# Fitting a nanobody to the helical face of a YCII-related protein

The surface covered by this nanobody was mostly helical and rich in alanine. Among those small side chains sat a leucine and a tryptophan, along with polar groups from glutamate, arginine and asparagine. The patch belonged to a YCII-related domain-containing protein from the Terrabacteria group.

Target sequence: MKYLFLLYGTPLDEQSAEEQRETYTAYKAANEALAKAGVLIDCAPLQPVSASTTVQVRDGETLLTDGPAAEIKEHFGGYTLVECADLDEALRWAALMPAANGGSVEVRPLVPVEVPA

Starting nanobody sequence: QVQLVESGGGLVQAGGSLRLSCAASRRTPRLYSMAWFRQAPGKEREFVAKIILSDGSTTYGDSVKGRFTISRDNAEYLVYLQMDSLKPEDTAVYYCAANAGASRDYDDEFYVYWGQGTQVTVSS

The predicted pose of the binder on its target:
């Protein structure tokens, strides 16, 4: 089954250059461990929420709003996508992510859907 | 870049004691736990002990409980393994390991940083 890890931690724009390098290094090491175990599908860091834009279409009008679509109390900084046997295994891998140490990792199972051609 | 450097290995007679040290050789991201593993020739790598750096809590493998003690230096990512009442079966390469997440698991796949190992030999 596939699980998405939503990684919440300190925003990149609130980190010094040294702290950013340390953060990247820690996530690289964690994702490499997931890859070595054969469970990693994909991962990427995200720009801070200050770089986000929300798009809506209402009554045929495109509405663009700076920032995220929903109020965020924690700083969403990236994702990791895994495939493993069950939720218990996914939670053990999620605990390995640096965000679990002082931040949060939200684990969400994917709905297995077939994408039309 | 995190590097873990073990020291303190050597030859010791059964019933003797030895203290291993492990240090992070540069400033690192916030580490959560550090641990010792060991591997004897022809055997799988075995969990020895771990310490959670935030609160000092410790866990030991069954084969070493009561004989080995893991501890830390207060100021740095410096961890010790005090090995007392050593037996020939304690002969192995001892590895220091660490993780920066919050995994409390003790399987070696949940440790992302590894040292090169230090040899401990216990003669009968």
């Amino acid at each position: 089954m596939k699980y998405l890890f939503l990684l919440y931690g300190t925003p990149l724009d609130e980190q010094s250059a040294e702290e950013q390098r340390e953060t990247y290094t820690a996530y690289k090491a964690a994702n490499e461990a997931l890859a070595k175990a054969g469970v990693l599908i994909d991962c990427a860091p995200l720009q801070p929420v200050s770089a986000s834009t929300t798009v809506q279409v209402r009554d045929g009008e495109t509405l663009l709003t700076d920032g995220p679509a929903a109020e965020i109390k924690e700083h969403f900084g990236g994702y990791t996508l895994v495939e493993c046997a069950d939720l218990d295994e996914a939670l053990r891998w999620a605990a390995l992510m640096p965000a679990a140490n002082g931040g949060s990792v939200e684990v969400r199972p994917l709905v297995p859907v077939e994408v039309p051609a | 870049q995190v590097q873990l450097v073990e020291s303190g290995g050597g030859l010791v007679q059964a019933g003797g004691s030895l203290r291993l040290s492990c240090a992070a050789s540069r400033r690192t991201p916030r580490l959560y736990s550090m641990a010792w593993f060991r591997q004897a020739p022809g055997k799988e790598r075995e969990f020895v002990a771990k310490i959670i750096l935030s609160d000092g809590s410790t866990t030991y493998g069954d084969s070493v409980k009561g004989r080995f003690t893991i501890s830390r230096d207060n100021a740095e990512y410096l961890v010790y393994l005090q090995m007392d009442s050593l037996k020939p079966e304690d002969t192995a390469v001892y590895y220091c390991a660490a993780n920066a997440g919050a995994s409390r698991d003790y399987d070696d796949e949940f440790y992302v940083y590894w040292g090169q190992g230090t040899q401990v030999t216990v003669s009968s």

A script chose the substitutions, and each mutant was built on the running best and compared with it. All structures and effects described here were predicted by computation and judged at the binding interface, not measured. Residues are numbered sequentially along each chain, without an antibody numbering scheme. CDR1 and CDR3 are the first and third of the nanobody's variable loops.

## Ala102Lys

Ala102Lys, in the binder's CDR3, reduced predicted binding relative to the starting design. It replaced a methyl group with a long, flexible, positively charged side chain. Neither version could be placed reliably on the target, so no particular contact could be blamed. The starting design remained the running best.

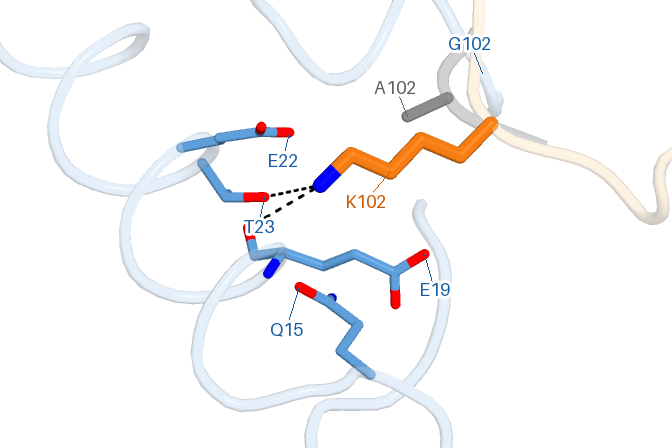
Ala102Lys, with the earlier binder overlaid on the new pose, the old side chain in gray, the new one in orange, and target Gln15, Glu19, Glu22, Thr23 and Gly102 in blue. Only one of the repeated predictions is pictured each time, with dashes for its possible hydrogen bonds; the text goes by what most predictions agree on, which may be fewer bonds.

## Tyr113Thr

With Tyr113Thr, at the end of CDR3, computed binding went down. Threonine kept a hydroxyl but gave up the broad aromatic ring that often makes tyrosine useful at interfaces. The binder's position was uncertain both before and after, leaving the cause open. Tyrosine stayed.

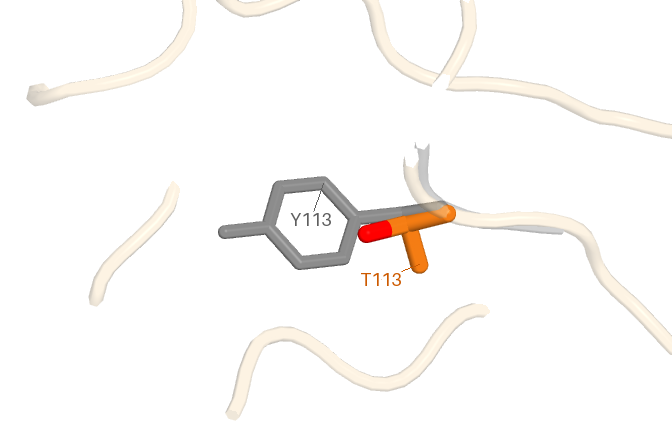
Tyr113Thr, with the earlier binder overlaid on the new pose and no target residue near enough to draw.

## Thr28Ser

Thr28Ser, in CDR1, was predicted to be harmful. This conservative substitution removed a methyl group and preserved the hydroxyl. The nanobody still had no dependable placement on the target, so contacts could not explain the result, and the mutant was dropped.

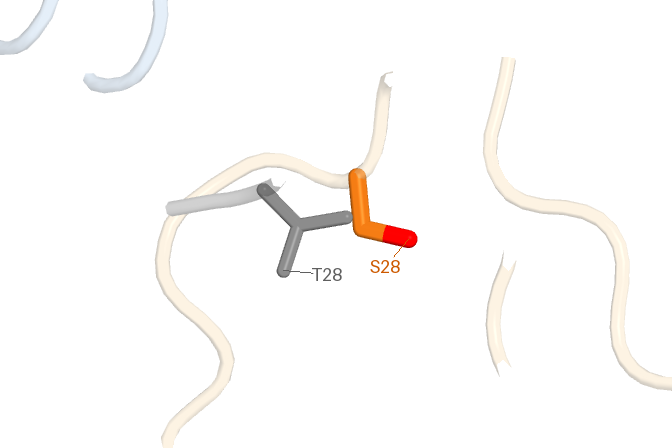
Thr28Ser in close-up, with no target residue within drawing range.

## Tyr32Leu

Tyr32Leu, also in CDR1, was predicted to destabilize the complex. Leucine is hydrophobic, but it has neither tyrosine's flat ring nor its ability to form a side-chain hydrogen bond. With both complexes poorly defined, there was no telling which difference mattered. The starting design was kept.

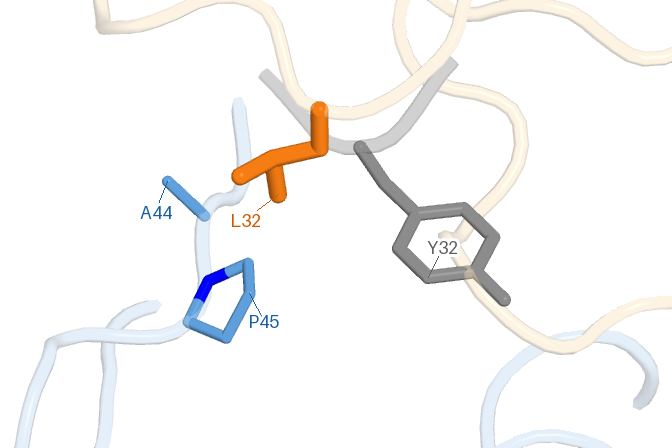
Tyr32Leu near target Ala44 and Pro45, with the earlier binder overlaid on the new pose.

## Thr28Lys

Thr28Lys, in CDR1, improved predicted binding. Where the starting design had no clear placement, this mutant settled into a defined one, with binder Lys28 resting against target Glu22.

A long, positively charged side chain is a plausible neighbor for a glutamate, although the modelled contact was packing and not a salt bridge. Reach and charge could explain why lysine helped where the short, neutral serine had not. The mutant became the running best.

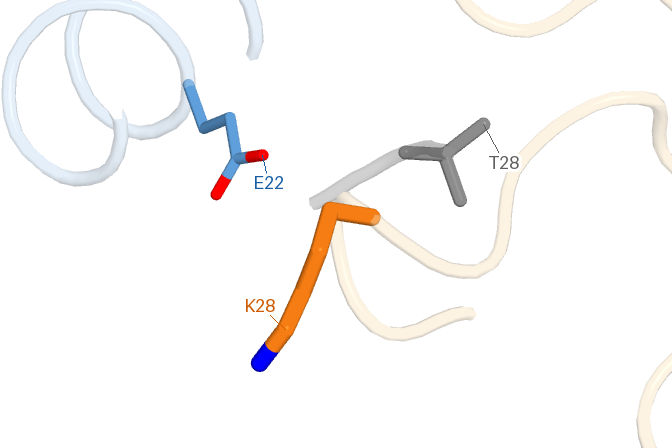
Thr28Lys beside target Glu22.

## Arg104Thr

Computed binding went up with Arg104Thr, in CDR3. Neither the arginine nor the threonine made a persistent contact with the target. Elsewhere, a hydrogen bond from the backbone of binder Arg30 to target Asn101 disappeared.

The contacts therefore did not account for the gain. Exchanging a long, charged side chain for a compact, branched one may have altered the loop's preferred shape. Thr104 was carried forward with Lys28.

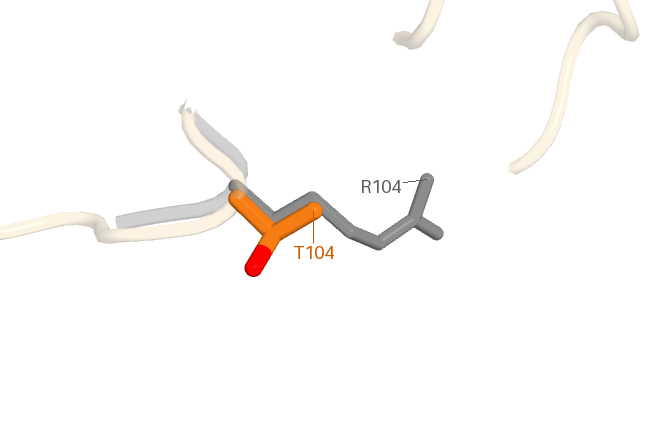
Arg104Thr, with no target residue close enough to be shown.

## Tyr106Thr

Tyr106Thr, a little further along CDR3, was predicted to stabilize the complex. This position had no lasting contact with the target before or after the substitution, and binder Ala102 stopped touching target Asn101.

Any benefit was probably indirect, perhaps because the loop was easier to accommodate without the large ring. The running best now held Lys28, Thr104 and Thr106.

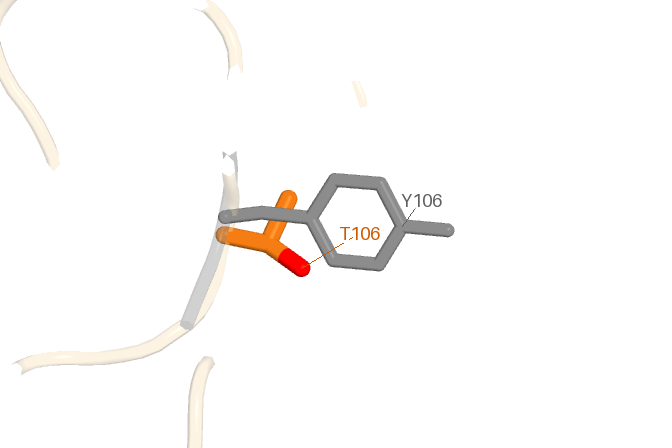
A close view of Tyr106Thr, with no target residue in range.

## Tyr111Val

Tyr111Val, in CDR3, was predicted to be helpful. The tyrosine had not engaged the target consistently, and the smaller valine only grazed target Ala33.

More happened around it. Binder Phe110 came to lie against target Leu96, and binder Ala102 regained its contact with target Asn101. In exchange, binder Asn99 and Ser103 gave up their packing against Leu96, and binder Asp107 lost a salt bridge to target Arg92. A phenyl ring suits a leucine better than small polar side chains do, so that change of partners may have outweighed the losses. Val111 joined the running best.

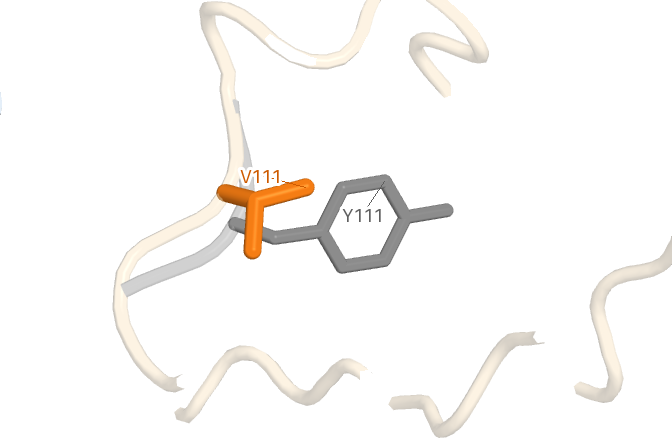
Tyr111Val, with no target residue near enough to appear.

## Asp105Tyr

Asp105Tyr, in CDR3, sharply reduced predicted binding. Binder Asp105 had formed a salt bridge with target Arg92. The tyrosine still lay against that arginine, but it had no negative charge to offer.

The likely lesson was that this position needed charge pairing, and that contact from a larger side chain was a poor replacement. Aspartate was retained.

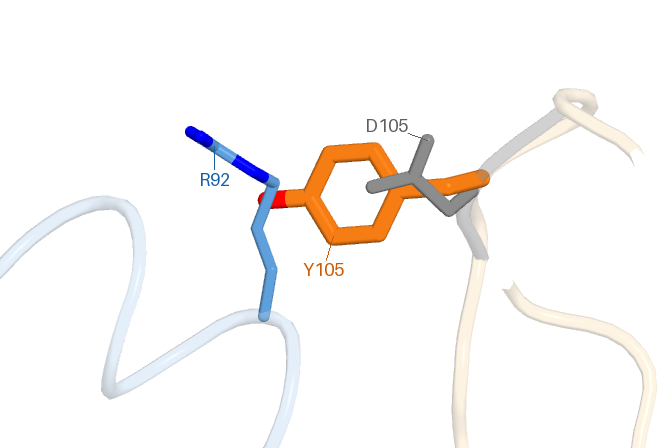
Asp105Tyr next to target Arg92.

## Glu109Ala

Glu109Ala, in CDR3, left predicted binding essentially unchanged. The glutamate had only brushed target Ala37 and Trp93, and the alanine kept a faint contact with Trp93.

Losing the charge and most of the side chain at so little cost suggested a residue at the margin of the interface. With no clear gain, the running best kept Glu109.

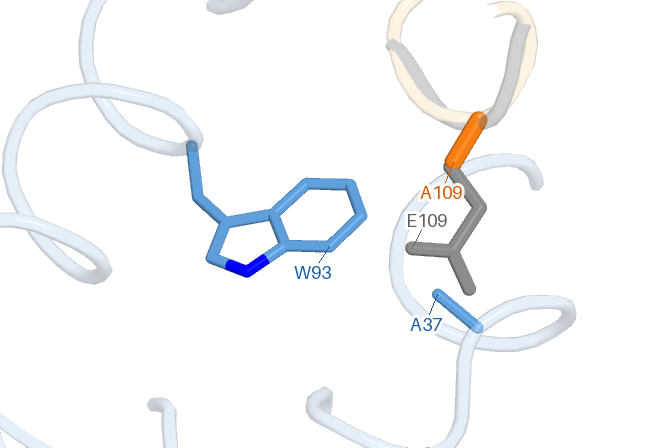
Glu109Ala with target Ala37 and Trp93.

## Ser103Trp

Ser103Trp, in CDR3, was predicted to destabilize the complex severely. Binder Ser103 had sat against target Ala95, with a hydrogen bond joining their backbones. With tryptophan there, the nanobody could no longer be positioned with confidence.

Backbone hydrogen bonds require the chains to approach closely, which can leave little space for side chains. The bulky indole probably did not fit where serine had, and the substitution was discarded.

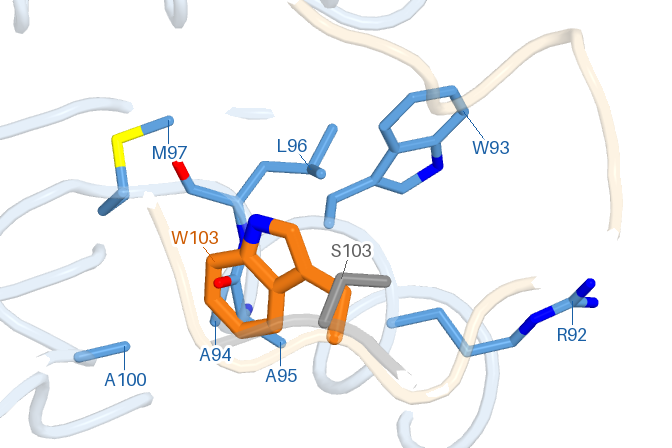
Ser103Trp laid onto the earlier design's pose, among target residues including Arg92, Trp93, Ala95 and Leu96.

## Phe110Tyr

With Phe110Tyr, in CDR3, computed binding went down. Binder Phe110 had nestled against target Arg92, Trp93 and Leu96. Tyrosine preserved those contacts and added a hydrogen bond to Arg92.

An added hydrogen bond is not automatically a gain. A hydroxyl must shed water to enter a largely nonpolar site, and this one might also have disturbed the arginine that paired with binder Asp105. The contacts alone did not settle the cause. Phenylalanine stayed.

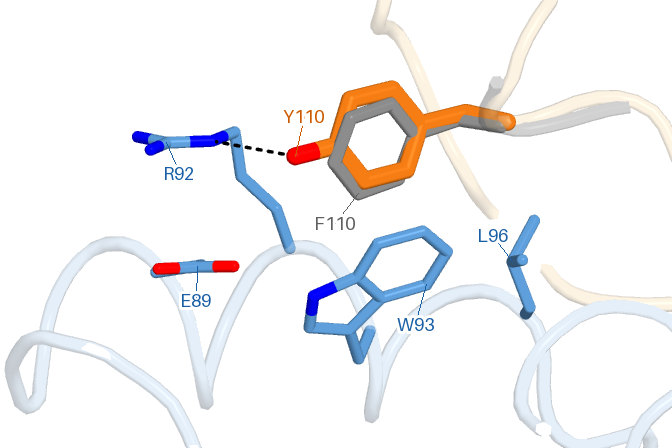
Phe110Tyr with target Glu89, Arg92, Trp93 and Leu96.

## Glu109Ser

Glu109Ser, in CDR3, was predicted to be very harmful. The glutamate's light contacts with target Ala37 and Trp93 gave way to a complex with no reliable arrangement.

Loss of charge or length was not a sufficient explanation, because alanine had been harmless at the same position. Serine may have favored a different local backbone shape from glutamate and alanine, but the contacts offered no evidence for this. The running best was unchanged.

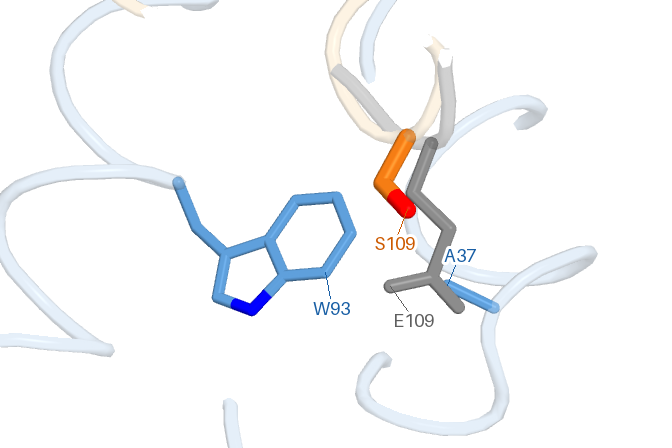
Glu109Ser laid onto the earlier design's pose, near target Ala37 and Trp93.

## Arg30Lys

Arg30Lys, in CDR1, was predicted to be harmless but brought no clear benefit. Both residues made only glancing contact with target Asn101. Exchanging one long, positive side chain for another at such a peripheral spot presumably changed little, and the binder kept Arg30.

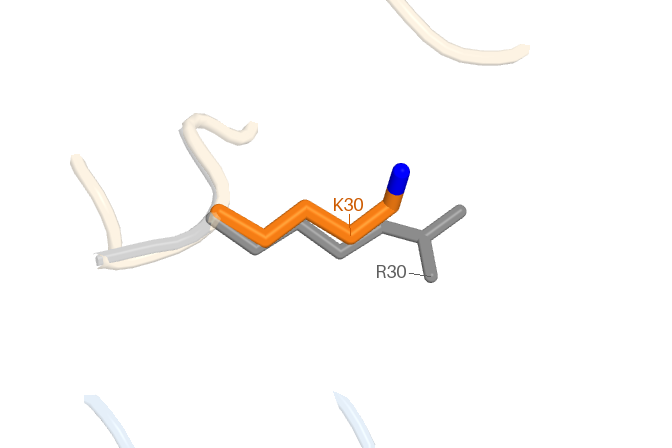
Arg30Lys, with no target residue close enough to draw.

## Asn99Leu

Predicted binding was greatly reduced by Asn99Leu, near the start of CDR3. In the running best, binder Asn99 only just reached target Leu96. Another leucine might seem a natural partner there, yet the mutant had no trustworthy placement on the target.

So faint a contact did not explain so large a loss. Asparagine's amide often supports loop structure through hydrogen bonds, a role that leucine could not have taken over. The mutant was set aside.

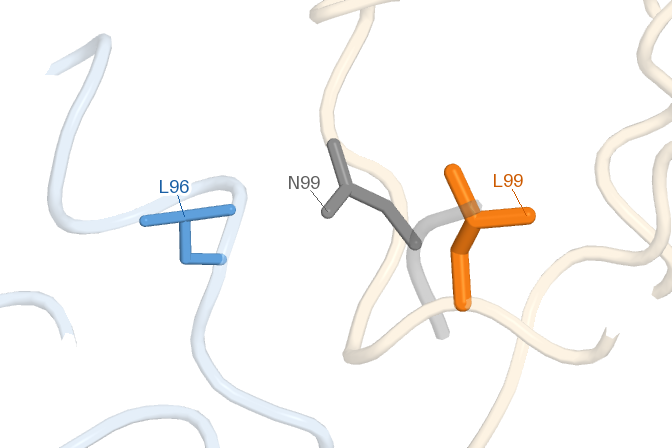
Asn99Leu beside target Leu96.

## Ala102Met

Ala102Met, in CDR3, sent computed binding steeply down. Like the alanine, the methionine formed a backbone-to-backbone hydrogen bond with target Ala95 and lay against target Ala100 and Asn101.

The differences appeared elsewhere. Binder Tyr32 lost its contact with target Asn101, and binder Arg45 came close to target Lys36, bringing positive charges together. The longer side chain may have nudged the nanobody into a less favorable position. Lysine had also been harmful here in the starting design, which fitted a preference for a small residue. Alanine was retained.

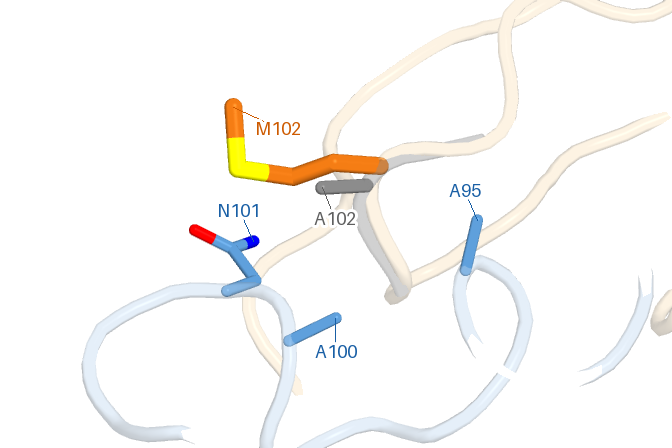
Ala102Met with target Ala95, Ala100 and Asn101.

## The final design

The best design overall was Thr28Lys + Arg104Thr + Tyr106Thr + Tyr111Val. Its predicted binding was greatly improved over the start, and its interface was modelled with confidence.

Final sequence: QVQLVESGGGLVQAGGSLRLSCAASRRKPRLYSMAWFRQAPGKEREFVAKIILSDGSTTYGDSVKGRFTISRDNAEYLVYLQMDSLKPEDTAVYYCAANAGASTDTDDEFVVYWGQGTQVTVSS

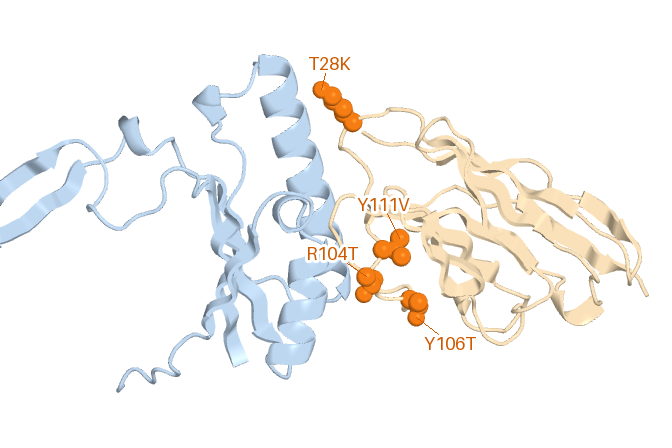
The whole final complex, with the target in pale blue, the binder in pale orange, and side chains that differ from the start as orange spheres.

## What this target wants from a binder

The predictions favored a CDR3 that lay close against the target's backbone. Binder Ala102 and Ser103 made backbone hydrogen bonds with target Ala95, while the backbone of binder Ala100 bonded to target Asn101. Small side chains were preferred at binder positions 102 and 103. Nearby, the models favored a negative charge at binder position 105 to pair with target Arg92, and a nonpolar aromatic ring at 110 against target Arg92, Trp93 and Leu96.

Packing extended across the alanine-rich surface. Binder Val112 covered target Ala29, Ala30 and Leu96, and binder Tyr113 also met Ala29. From CDR1, Pro29 touched target Ala26, Tyr32 touched target Asn101, and the long, positive Lys28 reached target Glu22. At binder positions 104, 106 and 111, which had little or no target contact, compact threonine or valine was favored over the larger original residues.

The predictions argued against adding bulk at binder positions 102 or 103, trading the Asp105 salt bridge for packing, adding a hydroxyl to Phe110, or removing the rings of Tyr32 and Tyr113. They also called for care at the margins of the interface, where leucine at 99 and serine at 109 each greatly reduced computed binding despite replacing residues that scarcely met the target.